User: What chemical problem does this site on a dual specificity protein phosphatase from Piscirickettsiaceae pose for a 70-residue minibinder?

Target: MPKPRAEQLQQDILSYKEQGVTHVVSLLKPTEVEAFQMTEEAAVCKAHQLSFTHFPIKDMDVPEISALKELNLQLKQQLAKEGHIAIHCHGGRGRAGIVAISLMIEHGYDATEAMKIASEARGDKMPVCDLQVEFIHAYR

Starting binder: MSVLSDEEIEEIADELIDLFFGGEGNSRRLRRAARRLLRRFDANAEKYSPRVRRRVALLKILLAEIIASS

Predicted starting complex, target first:
Amino acid sequence: MPKPRAEQLQQDILSYKEQGVTHVVSLLKPTEVEAFQMTEEAAVCKAHQLSFTHFPIKDMDVPEISALKELNLQLKQQLAKEGHIAIHCHGGRGRAGIVAISLMIEHGYDATEAMKIASEARGDKMPVCDLQVEFIHAYR
Amino acid sequence: MSVLSDEEIEEIADELIDLFFGGEGNSRRLRRAARRLLRRFDANAEKYSPRVRRRVALLKILLAEIIASS
Repeated sequence: MPKPRAEQLQQDILSYKEQGVTHVVSLLKPTEVEAFQMTEEAAVCKAHQLSFTHFPIKDMDVPEISALKELNLQLKQQLAKEGHIAIHCHGGRGRAGIVAISLMIEHGYDATEAMKIASEARGDKMPVCDLQVEFIHAYR
Repeated sequence: MSVLSDEEIEEIADELIDLFFGGEGNSRRLRRAARRLLRRFDANAEKYSPRVRRRVALLKILLAEIIASS
């Protein structure tokens, strides 16, 4: 039944736009993009004047530091504008939290402070594993 | 639109952040209130202190994750 999933994608993007989102970041792996029928997300974003970045991160894993720094340079520019960003990873494994924590560090929060804030916002431990905790401490 | 002071922006931002943590975190009404504050901030962003700008950046970062999870 592909029609309900296609309508859901459109509804999700329209909801983002209604909330003032101007830029969408997807952290889904290519296999998740296929499984969740999200291959059209970039095109739907463009059709609604939203910019889009695909930055795949494996669940329970970390990106390359240099790649994340490049993403965060772009995201800092978007945060400086009047619009808002939506960062999604679908599945709730904390990948969006890794990006959010690193972005807090880019804005002057130290790693321990940023992890505490993210954990409070989630209501549970963030990052979710030791690999990710070590990554955040190494992020500069 | 009138220009909010450093203290006014910071107080409203703190209240919204607290409400996000206190059980209203995914409320569309709370997110709309946050967007209204952010538009007022963005219209005069350069006039605010570094402390206020950093606090507002935190609100924007939290919204980026929360909006996507709603």

Expert: The site mixes nonpolar patches on helices and strands with charged side chains and exposed backbone. A binder has to cover the former while leaving the latter with partners or water. This one lays its third helix across the site, with the other helices at the margins. All structures and binding effects here are computed predictions, not experimental measurements.

User: With the starting binder as the reference, what does asparagine in place of Phe21, in its first helix, do?

Expert: Predicted binding is essentially unchanged. The phenyl ring lies against the target's Glu120 and Ala121, while asparagine reaches only Glu120. The binder's Ala64 also loses its backbone hydrogen bond to target Ile87. The ring seems dispensable, and the reference stays.

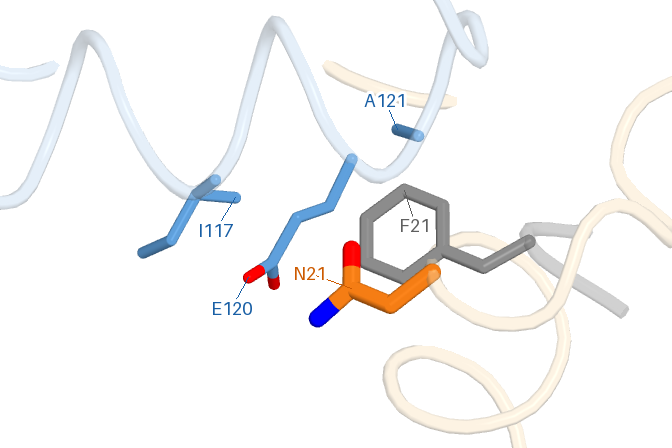
Asparagine in place of Phe21 near target Ile117, Glu120 and Ala121, with the old side chain gray, the new one orange and target residues blue. The close-ups each come from a single predicted structure, whose polar contacts are dashed; only those that persist from model to model count as bonds in the text.

User: And histidine in place of Ile67, in the third helix?

Expert: Predicted binding is about the same. Isoleucine packs against the target's Tyr16, Gln19 and Val21, whereas histidine only grazes its Ile87 and His88. The contacts don't explain why losing that packing costs so little.

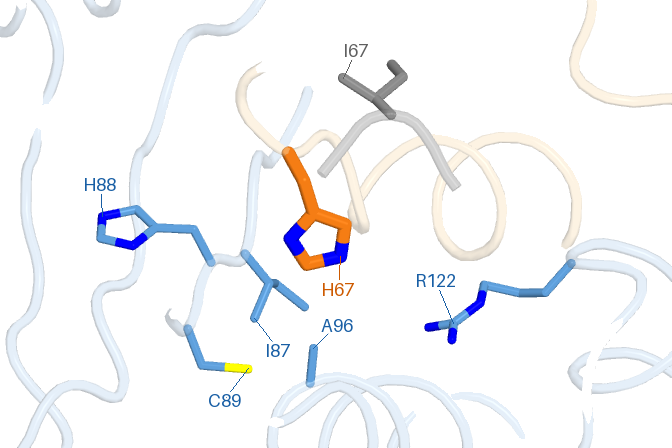
Histidine in place of Ile67 near target Ile87, His88 and Cys89, with the old binder overlaid on the new pose.

User: What about lysine in place of Leu38, in the second helix?

Expert: This edit is predicted to destabilize the complex severely. Leucine rests on the target's His84, and the lysine variant has no reliable modelled position. A charge may be poorly tolerated where a nonpolar side chain covers that ring.

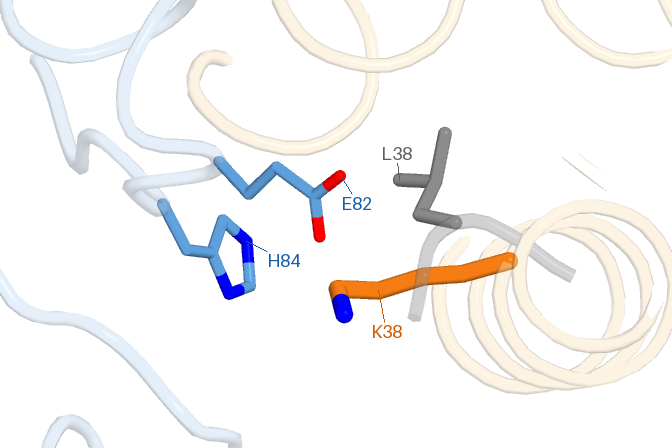
Lysine in place of Leu38 near target Glu82 and His84.

User: How does a variant fare with tyrosine in place of Phe21 and leucine in place of Ile61?

Expert: Predicted binding is much weaker. In the reference, Phe21 touches the target's Glu120 and Ala121, and Ile61 sits against its nonpolar Ala100, Leu103 and Met104. The variant's placement is uncertain. Either the added hydroxyl or the shifted branch could be responsible.

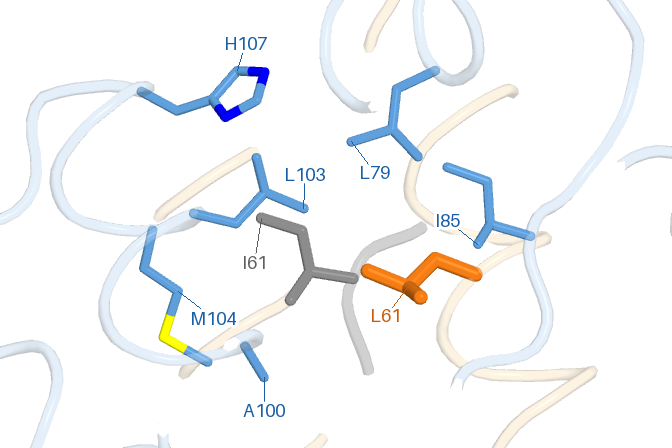
Leucine in place of Ile61 near target Ala100, Leu103 and Met104, with the variant overlaid on the earlier pose.

User: And methionine in place of Arg54 with lysine in place of Glu65, both in the third helix?

Expert: The pair is predicted to destabilize the complex greatly, leaving no dependable pose. Arg54 packs on the target's His107 and Tyr109 and hydrogen bonds to its Gly108 backbone, which methionine's side chain cannot do. Glu65 touches target Ala96, and lysine reverses the charge there. The two effects cannot be separated.

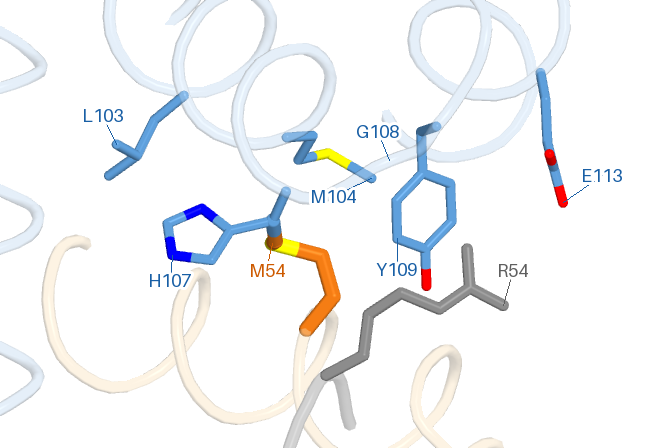
Methionine in place of Arg54 near target His107, Gly108 and Tyr109.

User: What about just leucine in place of Arg54?

Expert: Predicted binding is weaker, and the pose is again uncertain. Leucine has neither arginine's reach nor a donor for the target's Gly108 backbone, so this loop may prefer a long side chain with a polar tip.

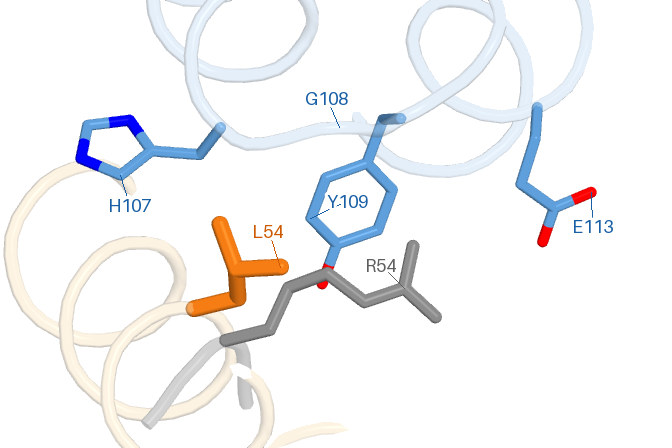
Leucine in place of Arg54 near target His107, Gly108 and Tyr109.

User: What does tryptophan in place of Glu65 do?

Expert: It is predicted to stabilize the complex greatly. Glutamate touches only the target's Ala96. Tryptophan also packs against its Arg93, Gly97, Ala100, Ala118, Arg122 and Met126, and hydrogen bonds to the Arg93 backbone. The broad indole probably fills a hollow that glutamate leaves largely empty. This variant becomes the reference.

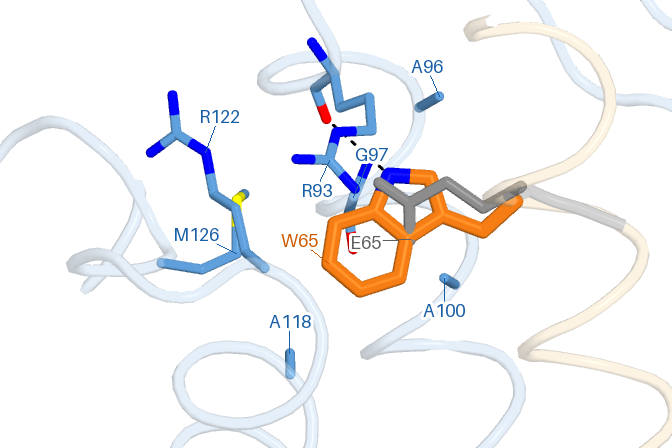
Tryptophan in place of Glu65 among target Arg93, Ala96, Gly97, Ala100, Ala118, Arg122 and Met126.

User: How about aspartate in place of Leu38 with tyrosine in place of Leu58?

Expert: Predicted binding is far weaker, with no trustworthy placement. Leu38 covers the target's His84, and Leu58 nestles against its Met104, Tyr109 and Ile117. A charge at 38 would echo the lysine result, but the bulkier tyrosine could also crowd its patch.

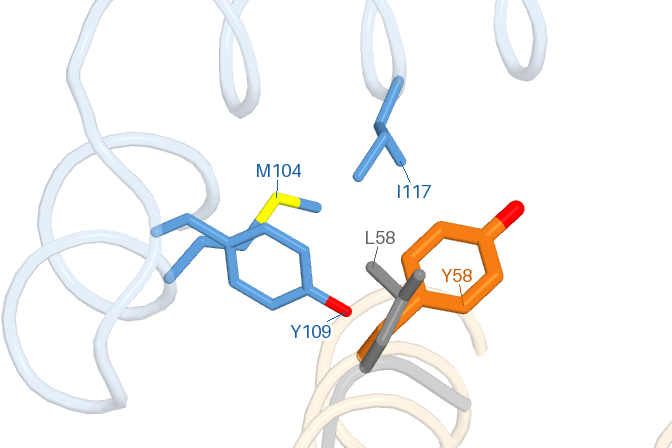
Tyrosine in place of Leu58 near target Met104, Tyr109 and Ile117.

User: And lysine in place of Arg31, in the second helix?

Expert: Predicted binding holds steady. Lysine keeps the hydrogen bond to the target's Gln19 but not the packing against it, and the binder's Arg28 loses a salt bridge to target Glu18. Either donor appears adequate, and the reference stays.

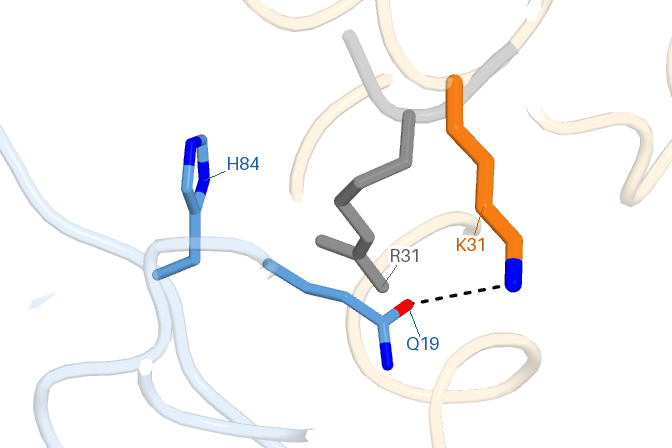
Lysine in place of Arg31 near target Gln19 and His84.

User: What if lysine in place of Arg31 comes with lysine in place of Arg35?

Expert: Again, predicted binding hardly moves. Lys31 still bonds to the target's Gln19. Arg35 only brushes target Gln19, Gly20 and His84, and Lys35 brushes Glu18 instead, so there is probably little to lose here.

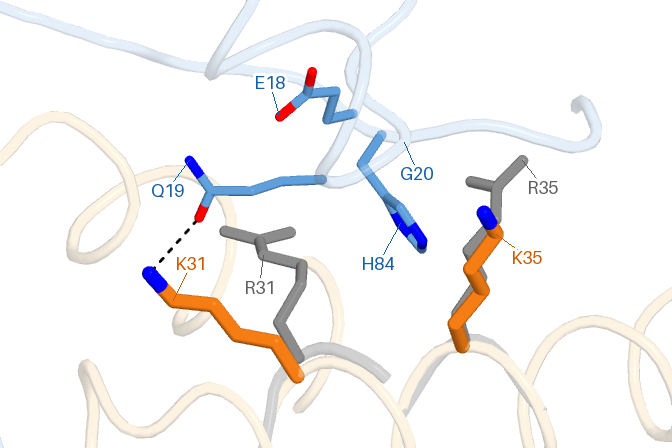
Lysines in place of Arg31 and Arg35 near target Glu18, Gln19, Gly20 and His84.

User: What about tryptophan in place of Ala64, in the third helix?

Expert: It is predicted to destabilize the complex. Alanine packs on the target's Ile85 and Ile87, close enough for a backbone hydrogen bond with Ile87. Tryptophan lies on His84 and Ile85 without that bond, and the binder's Arg31 loses its hold on target Gln19. Despite new contacts elsewhere, the bulk seems to disturb the helix's seating on the strand.

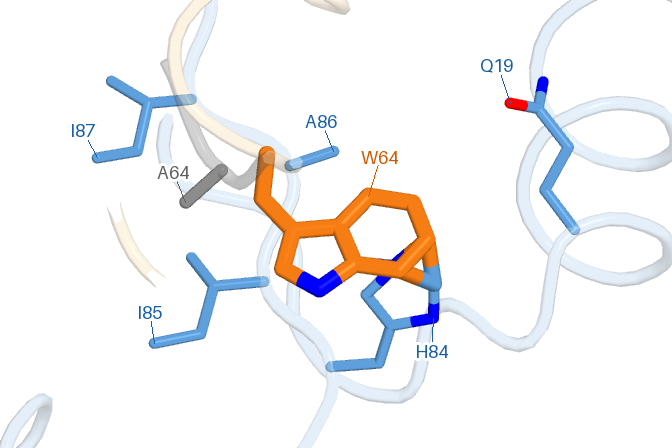
Tryptophan in place of Ala64 near target His84, Ile85 and Ile87.

User: And alanine in place of Ile66?

Expert: Predicted binding is much the same. Isoleucine touches the target's Arg93, while alanine makes no lasting contact. The binder's Trp65 also loses its packing and hydrogen bond with Arg93 but gains target Ala121, suggesting that the Arg93 contacts are replaceable.

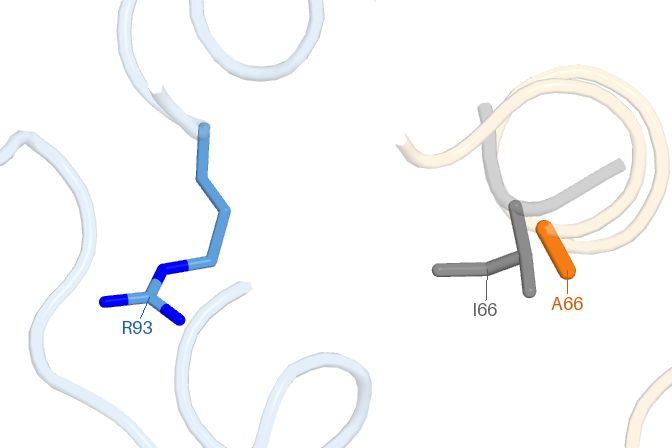
Alanine in place of Ile66 near target Arg93.

User: How does isoleucine in place of Leu38 fare together with lysine in place of Arg54?

Expert: Predicted binding is stronger. Isoleucine keeps the packing on the target's His84, which the binder's Leu63 now joins. Lysine gives up target His107 but keeps the contacts with Gly108 and Tyr109. It also hydrogen bonds to the Gly108 backbone, as arginine does in the starting binder but not in the reference. Neither edit can be credited alone, and both enter the new reference.

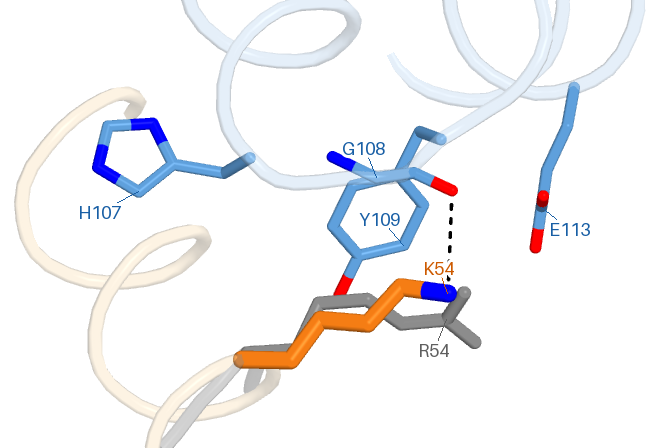
Lysine in place of Arg54 near target His107, Gly108 and Tyr109.

User: What does arginine in place of Phe21 do?

Expert: This edit is predicted to stabilize the complex. Arginine loses the ring's contact with the target's Ala121, but still packs on its Ile117 and Glu120 and adds a salt bridge to Glu120. The binder's Leu62 also gains contact with Ile117. These gains apparently outweigh the like charge of target Lys116 nearby, and Arg21 is carried forward.

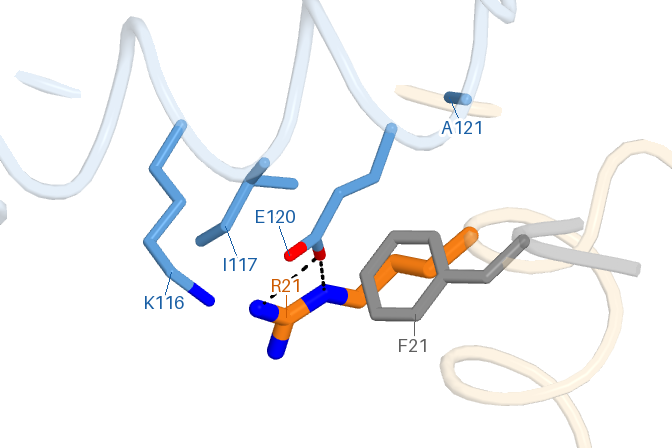
Arginine in place of Phe21 near target Lys116, Ile117, Glu120 and Ala121.

User: And leucine in place of Ile67?

Expert: Predicted binding is comparable. Both isomers pack on the target's Val21 and Ala86, with leucine trading Gln19 for Tyr16. The binder's Ser69 gains a hydrogen bond to target Arg93. As with histidine, the position looks tolerant, and Ile67 stays.

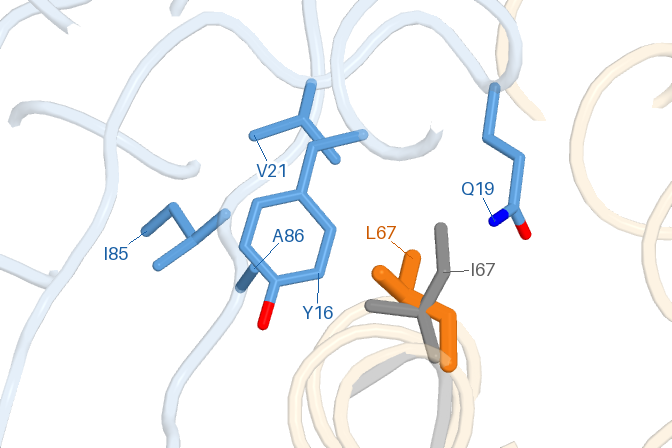
Leucine in place of Ile67 near target Tyr16, Gln19, Val21 and Ala86.

User: What about histidine in place of Arg21?

Expert: Predicted binding is weaker. Histidine touches the target's Glu120 but loses the salt bridge and the packing on its Ile117. Shorter and mostly neutral, it probably cannot do arginine's job, even though the binder's Gly22 gains a backbone hydrogen bond with Glu120.

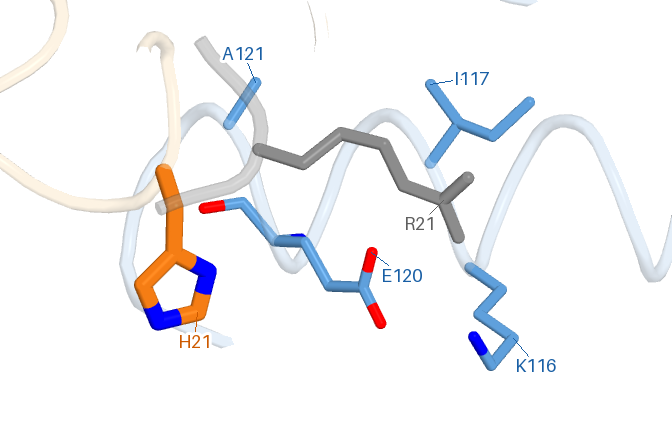
Histidine in place of Arg21 near target Lys116, Ile117 and Glu120.

User: And glutamine in place of Gly23, in the loop after the first helix?

Expert: It is predicted to destabilize the complex. Glycine skims the target's Glu120 and Ala121, whereas glutamine finds no consistent partner, and the binder's Arg21 slips off target Ile117. Glycine may allow a loop shape that positions the arginine.

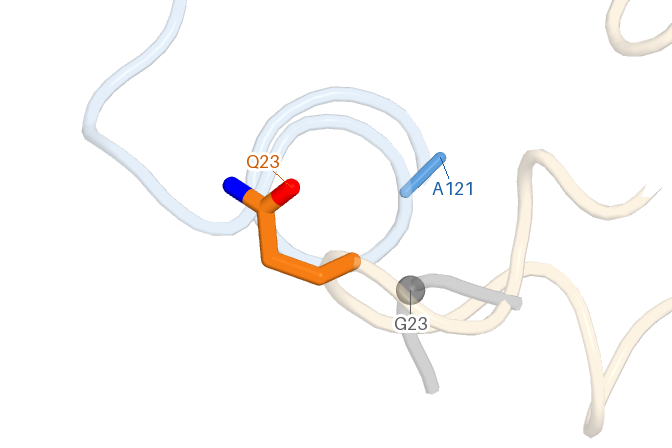
Glutamine in place of Gly23 near target Ala121.

User: What does valine in place of Ile61 do?

Expert: It leaves predicted binding about level. Valine keeps the target's Ala100, Leu103 and Met104 but no longer reaches its His107, while the binder's Leu62 picks up Met104. A smaller branched side chain seems sufficient, and the reference stays.

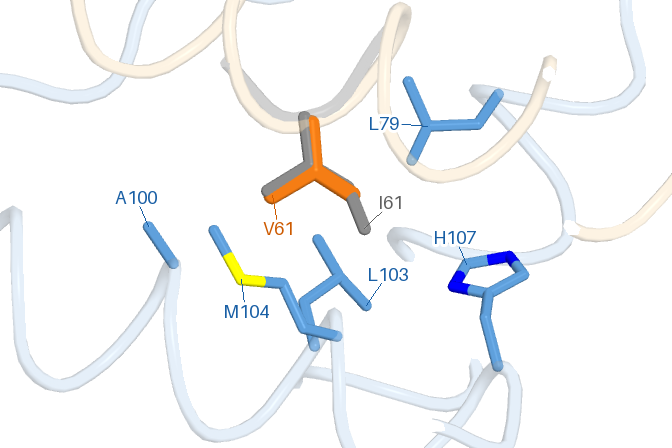
Valine in place of Ile61 near target Ala100, Leu103, Met104 and His107.

User: Which design comes out best, and what does this target want from a binder?

Expert: The best design carries Arg21, Ile38, Lys54 and Trp65. Its predicted binding is much stronger than the starting binder's, and its interface is modelled with confidence.

Final binder: MSVLSDEEIEEIADELIDLFRGGEGNSRRLRRAARRLIRRFDANAEKYSPRVRKRVALLKILLAWIIASS

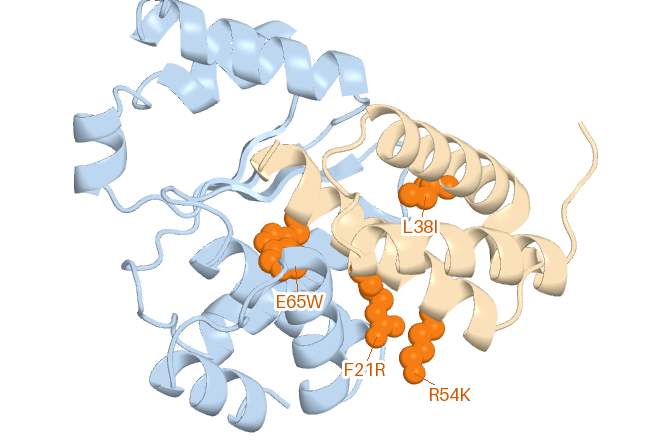
The whole final complex, with the target pale blue, the binder pale orange and side chains that differ from the start as orange spheres.

The predictions favor a third helix anchored by tryptophan at 65, between the target's Ala96, Ala100, Arg122 and Met126. Alongside it, they favor small alanine at 64 against the target's strand, and aliphatic side chains at 58 and 61 around target Met104, though the evidence for Leu58 comes only from a paired edit.

Around that core, they favor leucine or isoleucine at 38 on target His84, lysine or arginine at 54 by the target's Gly108 loop, and arginine at 21 facing target Glu120. Binder positions 31, 35, 66 and 67 tolerate the changes tried. The predictions argue against charge at 38, a nonpolar side chain at 54, bulk at 64 and glutamine in place of Gly23.